The target was a TrmH family RNA methyltransferase from a Saprospiraceae bacterium.

Target sequence: MEIKQLEHSESTNLTPTHQIVVIAENIHIPENMGMIFRICEAMGVRELIFTGVTQEKTNRKLIRAARSTIKEIPSRWVLSTQEILAELKNQGYELLGLEITNKSQDIRDLDLRKGVKVALVVGAERTGVEEKTLLALDRHTHIPMFGKNLSMNVATALSIALFEIVRQLNA

Starting minibinder: NLDLDFDLSGLDDDEKMDKVQEIAQAIAKMPSKEEAERQMARLKAVGENGTYSEDVQSAFHLNLQMAAYQQEVLHQ

All structures and effects on binding described here were computed from models of the complex, not measured.

The first mutant changed the binder's D18->N, D55->V and Y69->L. It ranked far worse than the starting design, which remained the template, the best design so far. D18 and D55 had formed salt bridges with the target's R60 and R64, and Y69 had lain against its V53, W77, V78 and L79. No reliable binding mode emerged, so the cost of the lost charges could not be separated from that of the lost ring.

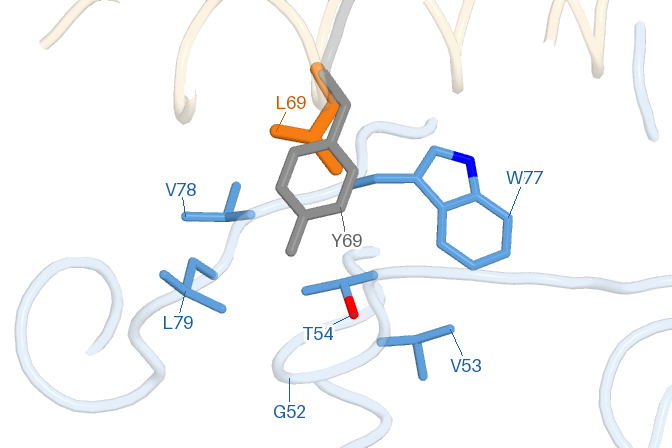
Y69->L overlaid on the template's pose near target V53, W77, V78 and L79, with the old side chain gray, the new one orange and the target's residues blue. Only one of the repeated predictions is pictured each time, with dashes for its possible hydrogen bonds; the description keeps to bonds found in a majority of the models.

With D14->E, D18->N and A59->L, predicted affinity fell steeply, and the model found no convincing placement. Both aspartates, on the binder's first helix, had paired with target R60, and D14 also with R64. Lengthening one acid and neutralizing the other may have disrupted that pairing, though the bulkier L59 beside target I63 could also have contributed.

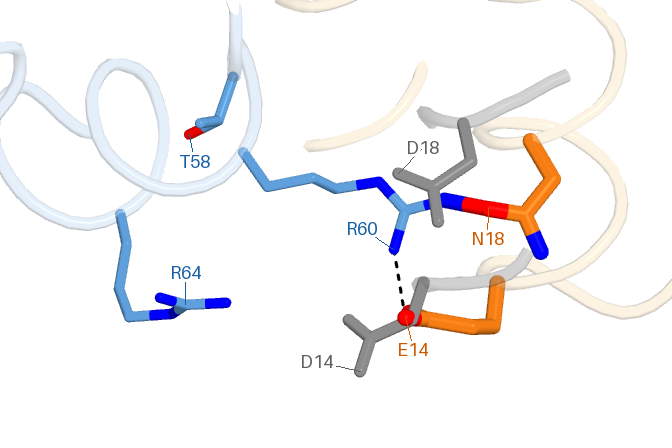
D14->E and D18->N with target T58, R60 and R64.

The mutant carrying M17->Y and Q25->H was disfavored by the calculation. Y17 kept the methionine's packing on target R60 and I63 and added hydrogen bonds, while H25 settled against target E56 and K57. However, binder D14 and D18 stopped packing on R60, and D14 lost its salt bridge to R64, which perhaps outweighed the gains.

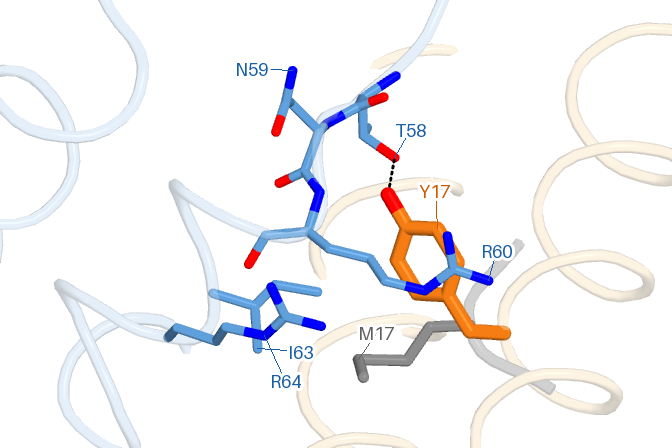
M17->Y with target T58, N59, R60, I63 and R64.

Q57->E, S58->L and Q70->N, all on the binder's third helix, left the ranking about level, and the template was kept. L58 traded the serine's contact with target I70 for packing on I63, R67, S68 and K71, but E57 lost the glutamine's hydrogen bond to K71. N70 stayed marginal. Gains and losses may have cancelled.

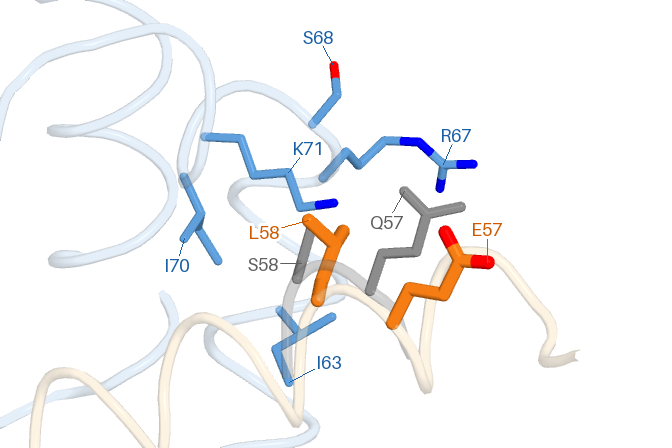
S58->L and Q57->E with target I63, R67, S68, I70 and K71.

Next came Q21->V, M66->Q and E72->K, which were predicted to stabilize the complex and became part of the template. V21 gave up hydrogen bonds to the target backbone but packed on its K57 and N59. Q66 still lay against target W77, now also bonding to its backbone and reaching Q55. Binder position 72 made no lasting contact before or after, and no single change could be credited.

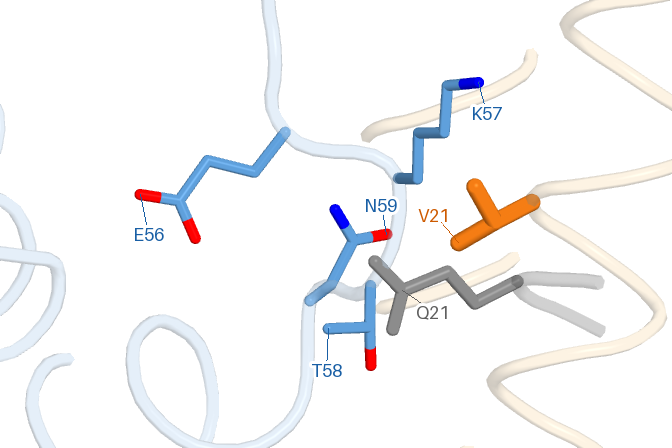
Q21->V with target E56, K57, T58 and N59.

The D14->T, E54->I mutant was much less likely to bind, by the model, and had no dependable pose. In the template, D14 had formed a salt bridge with target R64, and E54 with target K71. Neither replacement was charged, so the binder probably lost an electrostatic anchor on each of its two contacting helices.

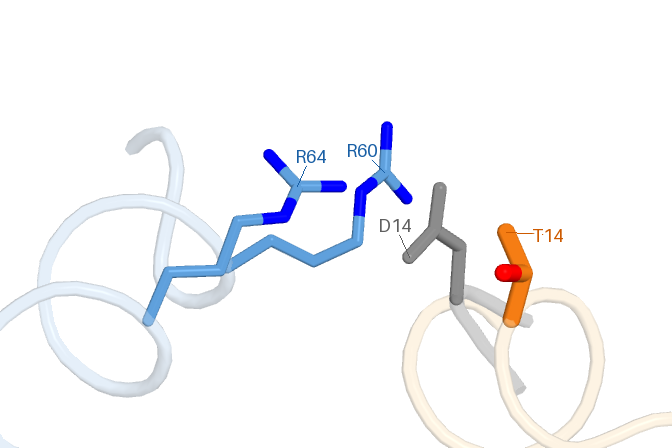
D14->T with target R60 and R64.

Predicted affinity rose with V21->R and Q66->W, and both were carried forward. R21 exchanged the valine's contact with target K57 for a salt bridge to E56. W66 lost the glutamine's backbone hydrogen bond but spread over the target's V53, T54, Q55, E56, T58 and W77. A complementary charge and a broad ring both plausibly suited this loop, although they were not tested apart.

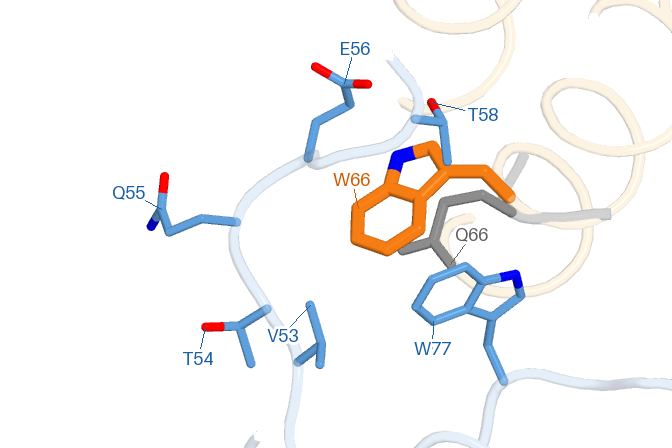
Q66->W, with the old binder overlaid on the new pose, near target V53, T54, Q55, E56, T58 and W77.

The mutant with Q25->S and S58->D ranked better and became the template. S25 gave up the glutamine's hydrogen bond to target E56. Where serine had bonded to the backbone of target R67, D58 bonded to that of T69, I70 and K71 and formed a salt bridge with K71. A carboxylate can accept hydrogen bonds from several backbone NH groups at once, which leucine could not have done here, making D58 the likelier source of the gain.

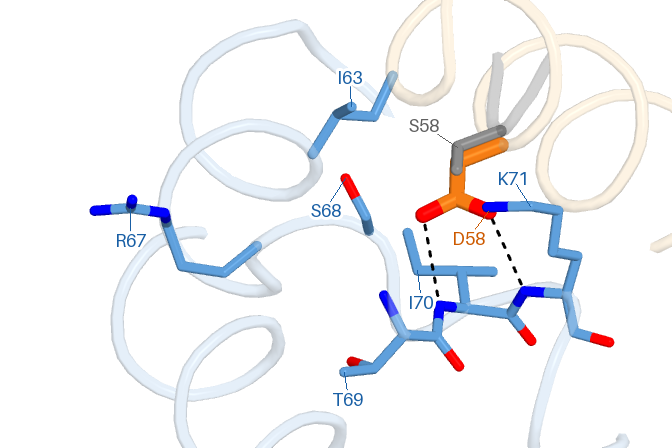
S58->D with target I63, R67, S68, T69, I70 and K71.

R21->N, E54->D and Q57->K together were strongly disfavored by the calculation. The short, neutral N21 lost the salt bridge to target E56. D54 still paired with target K71 but no longer packed on S68, and K57 only grazed K71, which the glutamine had rested against. Repulsion between the two lysines may have added to the cost.

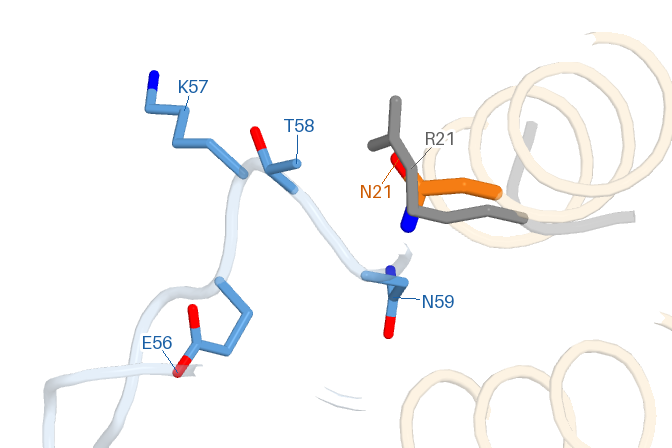
R21->N with target E56, K57, T58 and N59.

The combination M17->I, A59->Y and Y69->F was predicted to destabilize the complex greatly. I17 hardly reached target R60 and lost I63, while Y59, unlike the alanine, pressed against both. Binder D14 and D18 ceased to pack on R60, suggesting that the new ring crowded this site. F69 kept its packing on target W77, V78 and L79 but lacked the hydroxyl that had bonded to the backbone of V53.

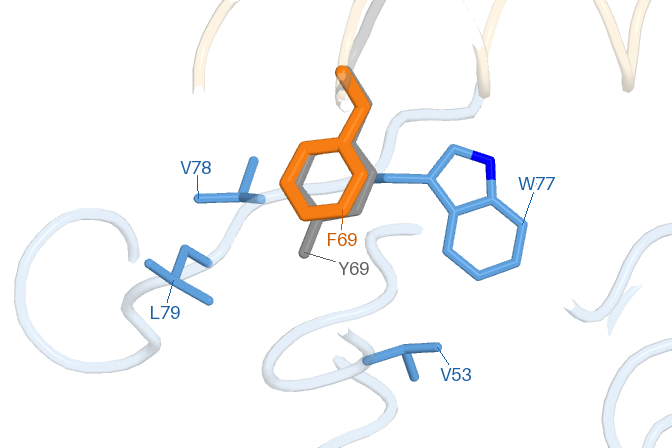
Y69->F with target V53, W77, V78 and L79.

After S25->D, E54->V and L62->T, the mutant ranked far worse and could not be placed with confidence. Binder L62 had nestled among the target's F37, L62, I63, I70 and W77, a hydrophobic patch that a small, polar threonine would probably fill poorly. V54 also removed a partner for target K71, and D25 put an acid near target E56.

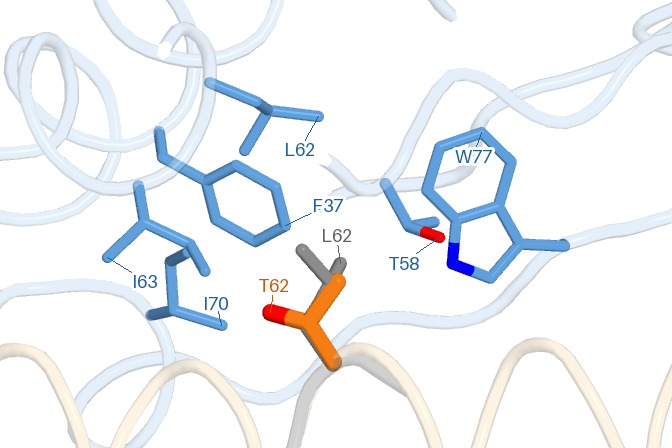
L62->T overlaid on the template's pose near target F37, T58, L62, I63, I70 and W77.

R21->H, A59->L and N63->T made binding far less likely, by the model. H21 bonded to the backbone of target T58 but lost the salt bridge to E56, and T63 lost the asparagine's hydrogen bond to T58. L59 added packing on target N59 and I63, yet binder D58 slipped from target S68 and T69, possibly because the extra bulk shifted the helix.

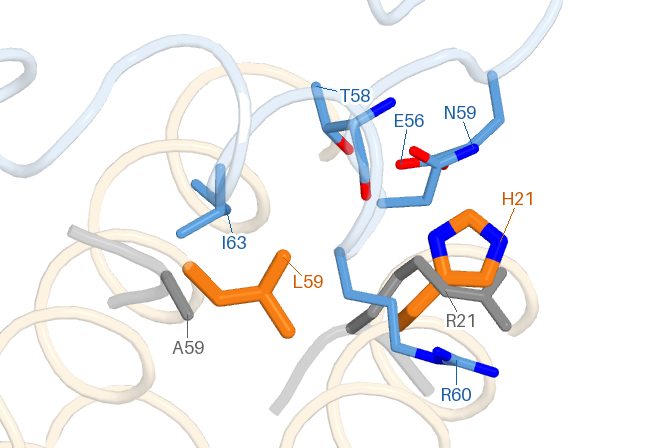
R21->H and A59->L with target E56, T58, N59, R60 and I63.

For S25->Q with W66->Y, predicted affinity dropped sharply, and no trustworthy pose remained. S25 had only brushed target E56, and glutamine had been tolerated there in earlier templates. Suspicion therefore fell on Y66, which may not have reproduced the tryptophan's fit between target V53 and W77.

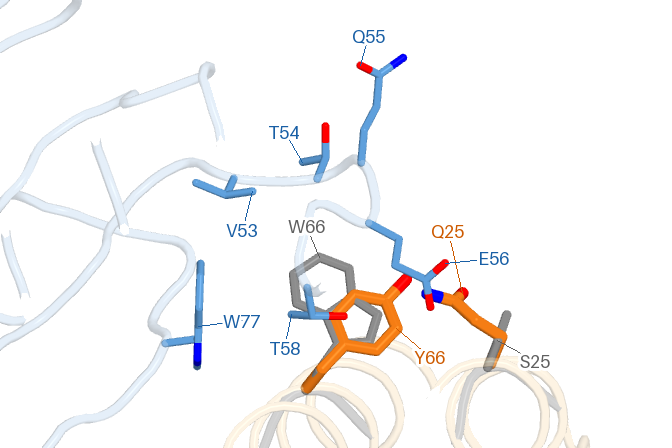
W66->Y and S25->Q overlaid on the template's pose near target V53, T54, Q55, E56, T58 and W77.

Pairing R21->H with D55->E gave a mutant that ranked worse. E55 packed on target I63 just as the aspartate had. H21 gained hydrogen bonds to target T58, but these apparently did not make up for the salt bridge to E56. The drop was smaller than when H21 came with L59 and T63, hinting that those changes had carried a cost of their own.

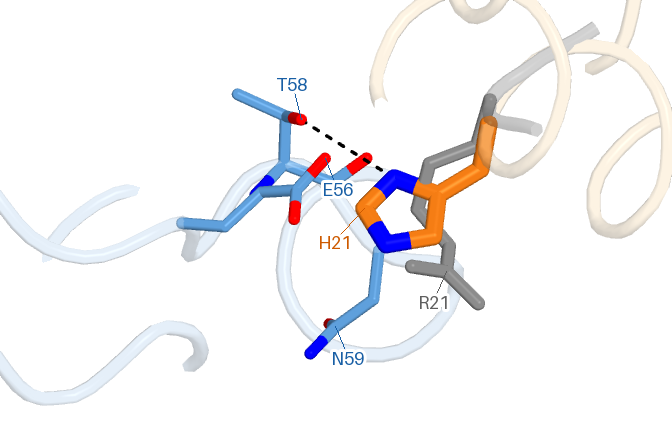
R21->H with target E56, T58 and N59.

The mutant combining R21->G, E54->A and L62->M was heavily disfavored by the calculation. G21 and A54 lost the salt bridges to target E56 and K71. M62 still touched target F37, I70 and W77 but no longer the target's L62 or I63, so it seemed to fill the patch less completely than leucine.

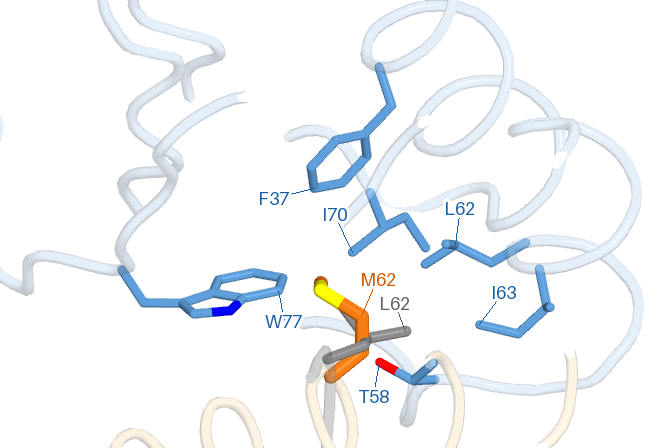
L62->M with target F37, T58, L62, I63, I70 and W77.

The best design was thus the template established by the eighth mutant, carrying Q21->R, Q25->S, S58->D, M66->W and E72->K. It ranked far better than the start, with a confidently predicted interface.

Final sequence: NLDLDFDLSGLDDDEKMDKVREIASAIAKMPSKEEAERQMARLKAVGENGTYSEDVQDAFHLNLQWAAYQQKVLHQ

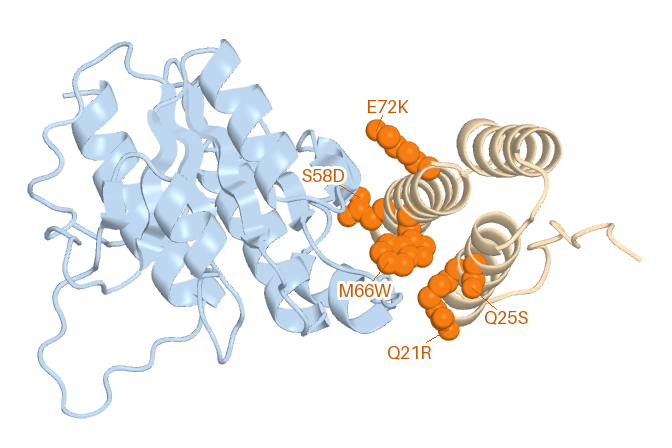
The final complex, with the target pale blue, the binder pale orange and the side chains that differ from the start as orange spheres.

Overall, the predictions favored a hydrophobic center ringed by matched charges, although changes always came in groups and individual roles remained inferences. At the center, the favored binder had L62 in the patch around target F37 and I70, a broad W66 across the target's V53 loop and W77, and Y69 beside target L79 with its hydroxyl on the V53 backbone. Around these, it had acidic D14 and D18 and a flexible, nonpolar M17 at target R60, a long, basic R21 at target E56, and acidic E54 and D58 at target K71, with D58 also holding the neighboring backbone. The calculation disfavored mutants that removed these charges, enlarged binder A59, or replaced binder L62, W66 or Y69, even with similar side chains.